The target was a Dps family protein from Demequina.

Target sequence: MMEHMTPVATAENSPSIGIRAEDLRAINHGLAQVLSDTFTLYVKTQGYHWNVTGPHFRALHLMFEEQYTELRDTVDDIAERMRALGSGAPGSLSEFLDHSTIVDNQPHTDAMSMVMTLAADHETVARLIRPLVDVAEDAGDGATADLLNARLAAHEKAAWMLRAFAAE

Starting minibinder: MHRSVYDLTDEELREFSEAIYSLLEEDKSGELREVARRFGVSLAESVLLQIIGVAAFVLGSRELFFEASRRFVRARR

This is the structural model for those sequences.
């Protein structure tokens, strides 16, 4: 169970950018969780890319690669947004596991189980992001809301593609 | 007008955490603003409690969800 949270910026260390400290704290805690889930999901998807077998191997191998690449490429954007908002960013495996809601279990050997697990994981992250967008908008933090909306769309697209693959 | 989740009694916090858990269970997390309004607390703090409790939700335990929220709120003091 997560008992520990990334420290939030103090008033003396807070950027002077027109966002209340309370809002920065909520936004940065949410970004820490999104970052950690993104990194955990990246590792999980890459592991499935390495280990998938079966009659759909070529299609899944390629799709998982496209998806983990997208996840990996966004990690820095999320972390640097936290830094711009005056917060440290989690940067170690133990910190990622402390914040993450994605279960990083052993890869399933069954390809369809891999697909459905990843779809559910992307949906979990989308559920996390959605109310966080509202917090950012209410705080006047449109730049964070834009980042989060882009992430929301990417996770929803990935989930759709995974579910579509699983459909007969 | 908001009060802080930090000012909720344990009974009120249990009711609030149950409401958040139910949103997750019913796939209605986008309605968190309405739950926050019903309890008179800020959306920002409501999102914090949802974040803190999601691991307990994945485990399927309403009680762990409440306990995570309570620990967070009381440790702040």
């Amino acid at each position: 169970m997560m008992e520990h949270m990334t420290p939030v910026a103090t008033a003396e260390n807070s950027p002077s950018i027109g966002i209340r400290a309370e809002d920065l704290r909520a936004i940065n805690h949410g970004l820490a969780q999104v970052l950690s889930d993104t990194f955990t999901l990246y590792v999980k998807t890459q592991g499935y890319h390495w280990n998938v077998t079966g009659p759909h191997f070529r299609a899944l191998h390629l799709m998982f690669e496209e998806q983990y690449t997208e996840l990996r490429d966004t990690v820095d954007d999320i972390a640097e947004r936290m830094r711009a908002l005056g917060s440290g960013a989690p940067g170690s495996l133990s910190e990622f596991l402390d914040h993450s809601t994605i279960v990083d279990n052993q890869p399933h050997t069954d390809a369809m189980s891999m697909v459905m697990t990843l779809a559910a994981d992307h949906e979990t992250v989308a559920r996390l992001i959605r109310p966080l967008v509202d917090v950012a908008e209410d705080a006047g933090d449109g730049a964070t809301a834009d980042l989060l909306n882009a992430r929301l769309a990417a996770h929803e697209k990935a989930a759709w593609m995974l579910r579509a693959f699983a459909a007969e | 007008m908001h009060r802080s989740v930090y000012d909720l009694t344990d009974e009120e916090l249990r009711e609030f955490s149950e409401a958040i858990y139910s949103l997750l269970e019913e796939d209605k997390s986008g309605e968190l603003r309405e739950v926050a309004r019903r309890f008179g607390v800020s959306l920002a703090e409501s999102v914090l409690l949802q974040i803190i409790g999601v691991a307990a939700f994945v485990l399927g335990s309403r009680e762990l969800f409440f306990e995570a929220s309570r620990r967070f709120v009381r440790a702040r003091r």

All structures and binding outcomes described here were computed, not measured.

The first step made the mutation A56K in helix 3 of the binder, where the alanine had no lasting contact with the target. With the lysine present, the binder's hold was predicted to loosen. The variant could not be placed reliably on the target, so contacts did not explain the loss. The starting sequence remained the working design.

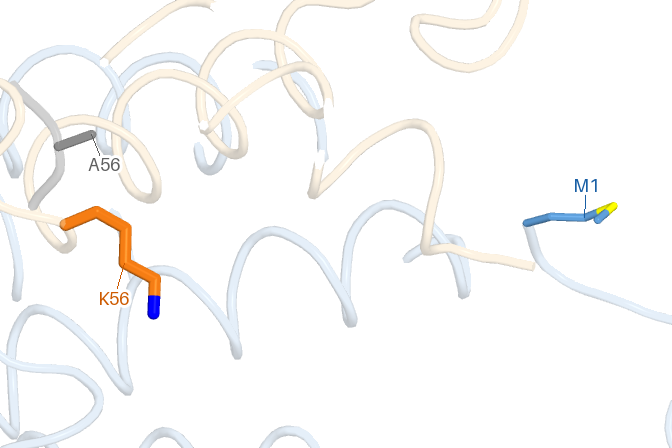
A56K beside target M1, with the old side chain in gray, the new one in orange and the target in blue. Here and below, any dashes link polar atoms that lie close in one sampled model; a bond that most other predictions lack is treated as absent in the text.

L48E+F72M changed a helix 3 leucine that rested against target A26 and H29, and a helix 4 phenylalanine with no regular partner on the target. The expectation was that the pair weakened binding, and it was dropped. No dependable arrangement emerged. Burying a charge in the leucine's place may have been costly, but the two mutations were not separated.

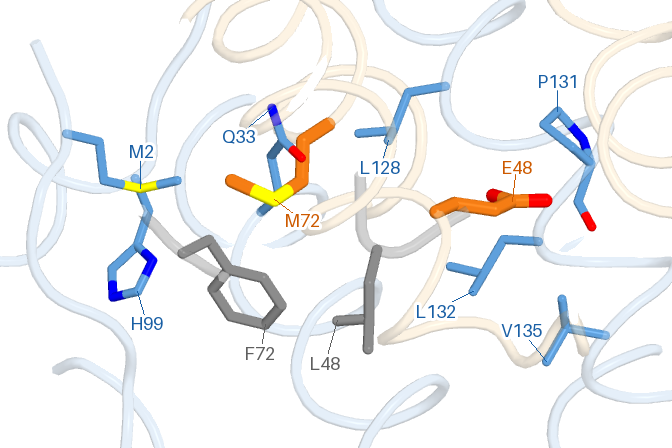
L48E+F72M laid onto the earlier pose, with target M2, Q33, H99, L128, P131, L132 and V135.

L43F+A44G altered neighbours in helix 3. The leucine lay against target D134 and V135, while the alanine only grazed target D23, A26 and V135. The pair was a predicted setback and was not kept. Its placement was uncertain; a poorly fitting ring or a helix made more flexible by glycine could have been responsible.

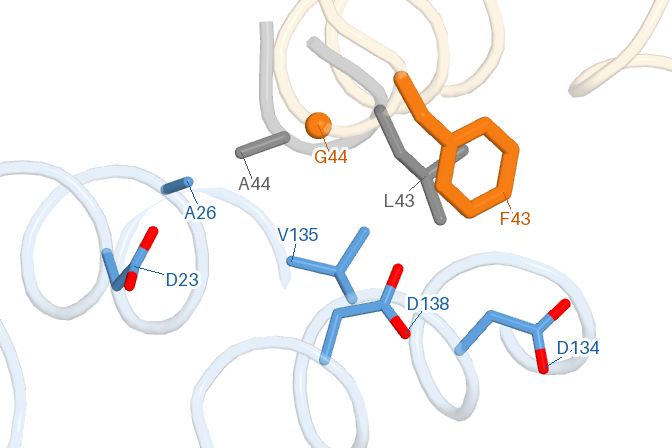
L43F+A44G with target D23, A26, D134, V135 and D138.

L43G removed the side chain that met target D134 and V135. Modelled binding was worse than that of the working design, which stayed as it was. Although the new contacts were unresolved, glycine offers no side chain for packing and supports helices poorly, and either could account for the loss.

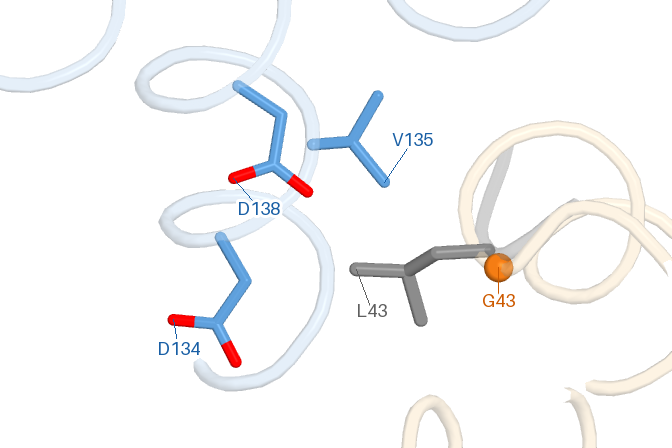
L43G laid onto the earlier pose, with target D134, V135 and D138.

L48P put proline into helix 3 where leucine had touched target A26 and H29. The prediction called for reduced binding, and the leucine stayed. No trustworthy complex was obtained. Proline lacks the amide hydrogen needed for a helical hydrogen bond, so it may have distorted the helix as well as removing the leucine's contacts.

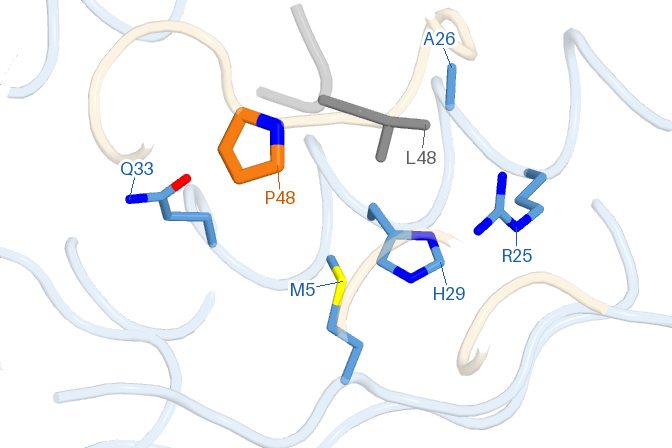
L48P laid onto the earlier pose, with target M5, R25, A26, H29 and Q33.

D27Y replaced a binder loop aspartate that just brushed target R127. It rendered the binder less sticky in the prediction and was set aside. Where the tyrosine would sit was unclear, but losing a negative charge near the arginine plausibly removed an attraction that needed little direct contact.

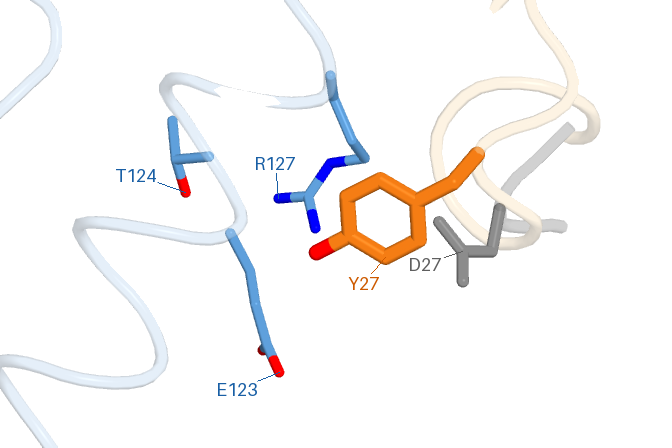
D27Y laid onto the earlier pose, with target E123, T124 and R127.

I51L exchanged a helix 3 isoleucine, seated against target H29 and Q33, for its isomer. With leucine there, the binder's hold was predicted to stay about the same, and the working design kept isoleucine. The variant's position on the target was not settled, though similar size and hydrophobicity may explain the tolerance.

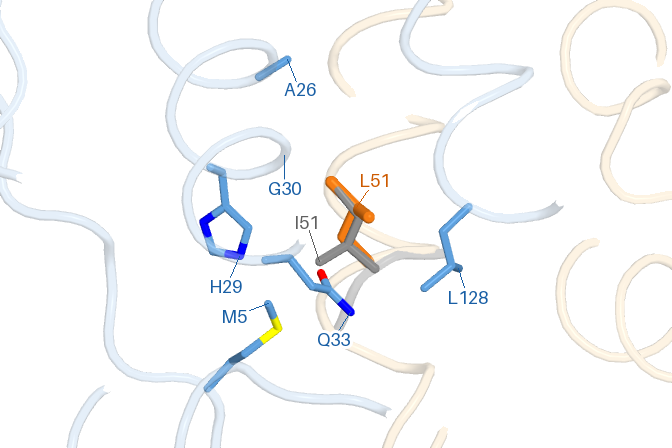
I51L with target M5, A26, H29, G30, Q33 and L128.

L43S+F72L changed the binder leucine beside target D134 and V135, together with the helix 4 phenylalanine that lacked a steady contact. The computed estimate was that binding weakened, so neither mutation was retained. The model gave no firm placement. A small, polar serine would probably cover target V135 poorly, but a contribution from F72L could not be excluded.

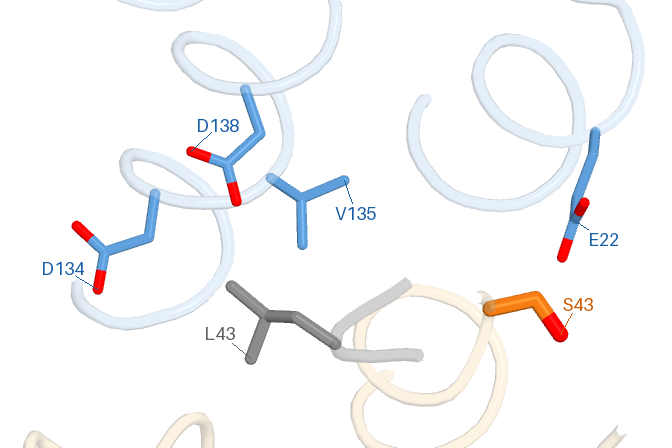
L43S laid onto the earlier pose, with target E22, D134, V135 and D138.

V47W enlarged a helix 3 valine that sat against target P131 and V135. By prediction it was likely a setback, and the valine stayed. The new contacts could not be assigned; perhaps the broad, fused rings of tryptophan did not match the shape of this surface.

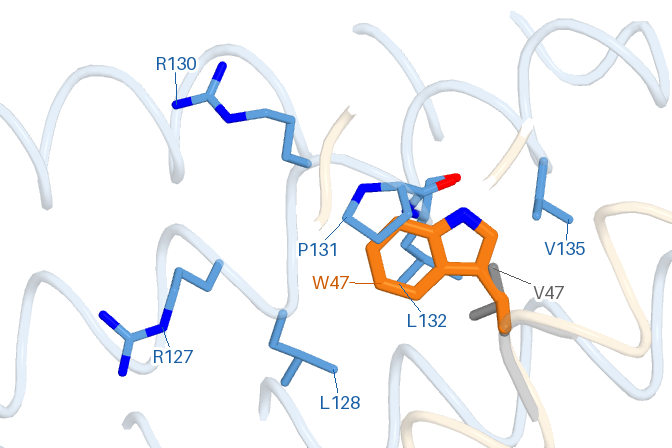
V47W laid onto the earlier pose, with target R127, L128, R130, P131, L132 and V135.

R33K replaced a helix 2 arginine that leaned on target D134 and formed salt bridges with both D134 and D138. Predicted binding fell below that of the working design, and the mutation was discarded. No reliable geometry was available. Since the charge was preserved, the reach of arginine and its forked guanidinium group probably mattered for engaging two carboxylates.

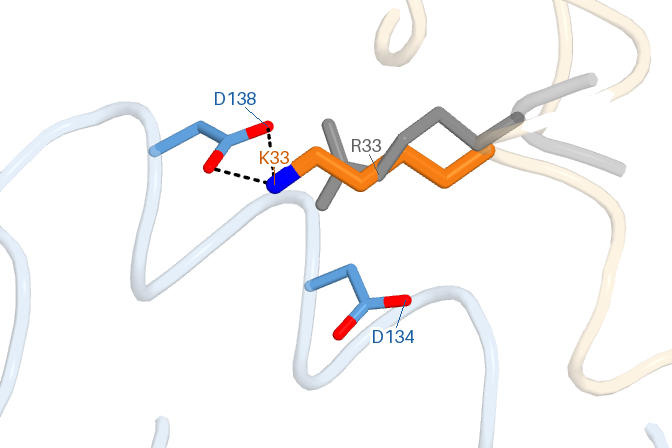
R33K with target D134 and D138.

L43V shortened the binder side chain lying on target D134 and V135 while keeping it hydrophobic. The predicted call was reduced binding, so leucine was retained. The bound arrangement remained uncertain, but valine's shorter reach and weaker preference for helices were both plausible causes.

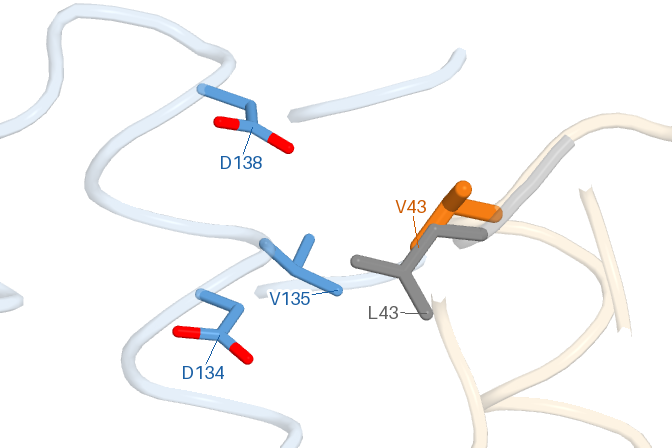
L43V with target D134, V135 and D138.

L43T offered a small side chain bearing a hydroxyl at the same contact with target D134 and V135. It left the modelled binder less sticky and was not adopted. Again the complex was poorly defined. Like valine, threonine branches close to the backbone, and it may have been unable to reproduce leucine's fit.

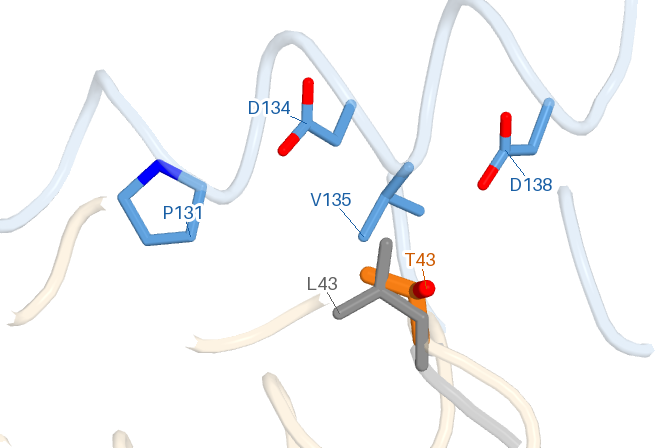
L43T with target P131, D134, V135 and D138.

R33N+L43F changed two binder residues that shared target D134: the arginine also paired with target D138, and the leucine also touched target V135. With both mutations present, the hold was expected to loosen, and the working design was unchanged. No clear placement resulted. Neutral asparagine cannot form salt bridges, which suggested one cause, although neither mutation was tested alone.

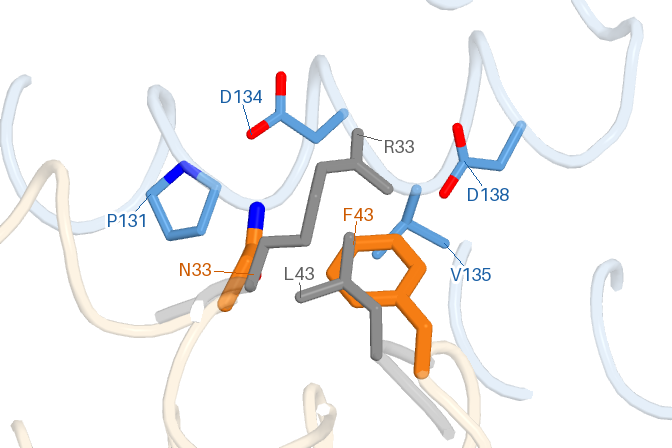
R33N+L43F laid onto the earlier pose, with target P131, D134, V135 and D138.

S29V replaced a binder loop serine that was hydrogen bonded to the backbone of target R127. The forecast was weaker binding, and the serine stayed. Valine's contacts were not established, but its nonpolar side chain was probably ill suited to a position that had made a polar link.

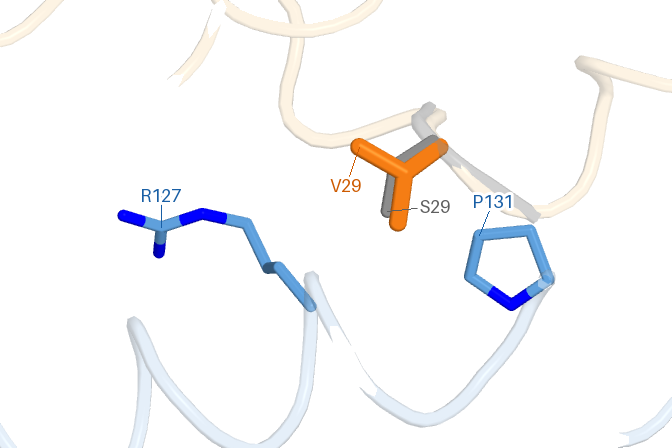
S29V laid onto the earlier pose, with target R127 and P131.

V47Y changed the helix 3 valine resting on target P131 and V135. It was predicted to be a large improvement and became the working design. The tyrosine kept both contacts, extended to target G30 and L132, and formed a hydrogen bond to the backbone of target L128. Elsewhere, binder Y6 gained a hydrogen bond to target R25. One residue now spanned two helical stretches of the target. Size alone was an unlikely explanation, given the result with tryptophan. More probably, the narrower ring fitted the space and delivered its hydroxyl to a backbone partner.

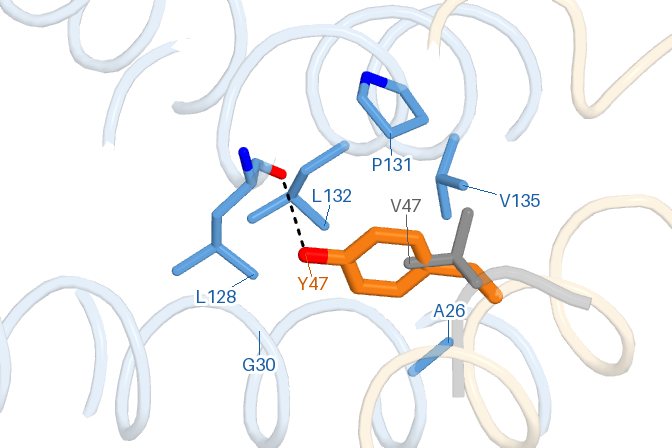
V47Y with target A26, G30, L128, P131, L132 and V135.

On that background, S29D+Q50Y replaced the loop serine bonded to the backbone of target R127 and a helix 3 glutamine that only skimmed target P131. Computed binding was far better than that of the working design, and both mutations were carried forward. Binder D29 lay against target R127 and formed a salt bridge with it, while binder Y50 settled on target P131 and hydrogen bonded to the R127 backbone. In addition, the backbone of binder L24 gained a hydrogen bond to R127, and binder V54 came against target L128. The pair may have worked by surrounding the arginine, with aspartate meeting its charge and tyrosine supplying a backbone bond in place of the serine's. The share due to each mutation was unknown.

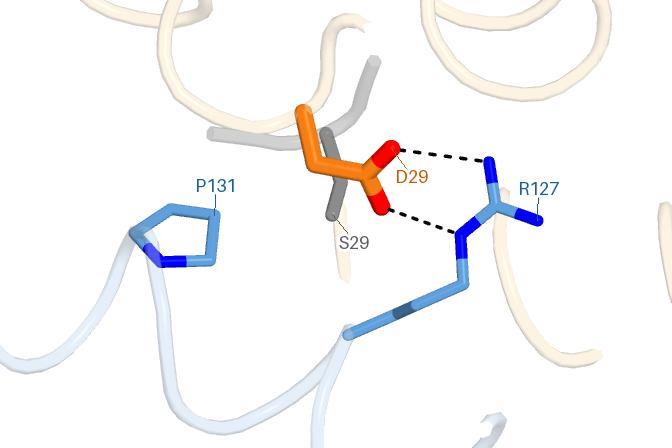
S29D with target R127 and P131.

D27T+I51N changed the binder loop aspartate, by now in a salt bridge with target R127, and the helix 3 isoleucine against target H29 and Q33. The prediction called for reduced binding, and the pair was rejected. Binder T27 made only glancing contact with R127, while binder N51 kept both neighbours and added a hydrogen bond to Q33. Binder Y47 lost its contact with target G30, as did binder V54 with target L128. The new hydrogen bond apparently failed to repay the lost salt bridge and packing, although the step did not distinguish between the two mutations.

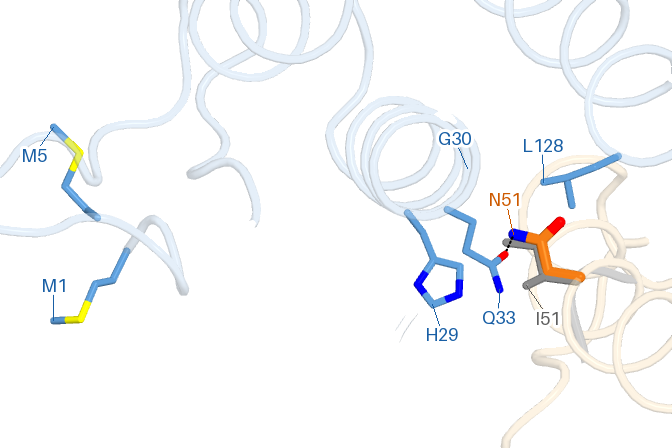
I51N with target M1, M5, H29, G30, Q33 and L128.

The best design overall carried S29D+V47Y+Q50Y and was predicted to bind far better than the starting minibinder.

Final sequence: MHRSVYDLTDEELREFSEAIYSLLEEDKDGELREVARRFGVSLAESYLLYIIGVAAFVLGSRELFFEASRRFVRARR

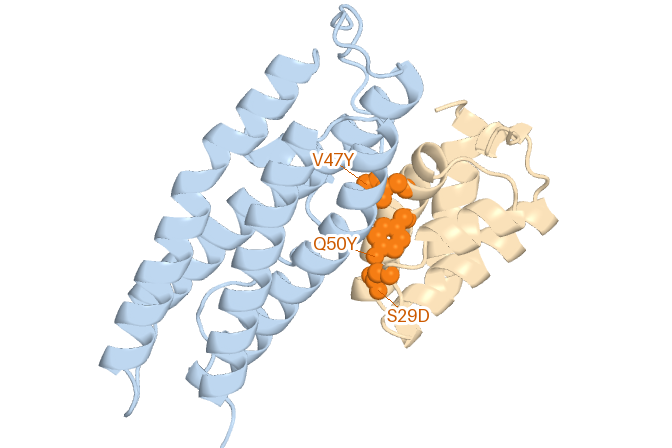
The whole final complex, with the target in pale blue, the binder in pale orange and the side chains changed by S29D+V47Y+Q50Y as orange spheres.

The predictions favored a binder whose helix 3 covered the target surface around P131 and V135 and also reached the neighbouring backbone. Tyrosine at binder position 47 gave the clearest gain from a single mutation, combining packing with a hydrogen bond to target L128. Tyrosine at 50, introduced together with aspartate at 29, made a similar pair of contacts with target P131 and R127. Around them, the models preferred aliphatic side chains on the binder: leucine at 43 against target D134 and V135, leucine at 48 against target A26 and H29, and isoleucine at 51, where leucine did about as well.

The predictions also favored complementary charges, with binder aspartates at 27 and 29 facing target R127, and binder arginine at 33 bridging target D134 and D138. They argued against shortening the side chain at binder position 43, and against tryptophan at 47, proline at 48, tyrosine at 27, valine at 29, and lysine at 33 or 56. Phenylalanine at 43, glutamate at 48 and asparagine at 51 appeared only in unfavorable pairs, so the case against each was less direct.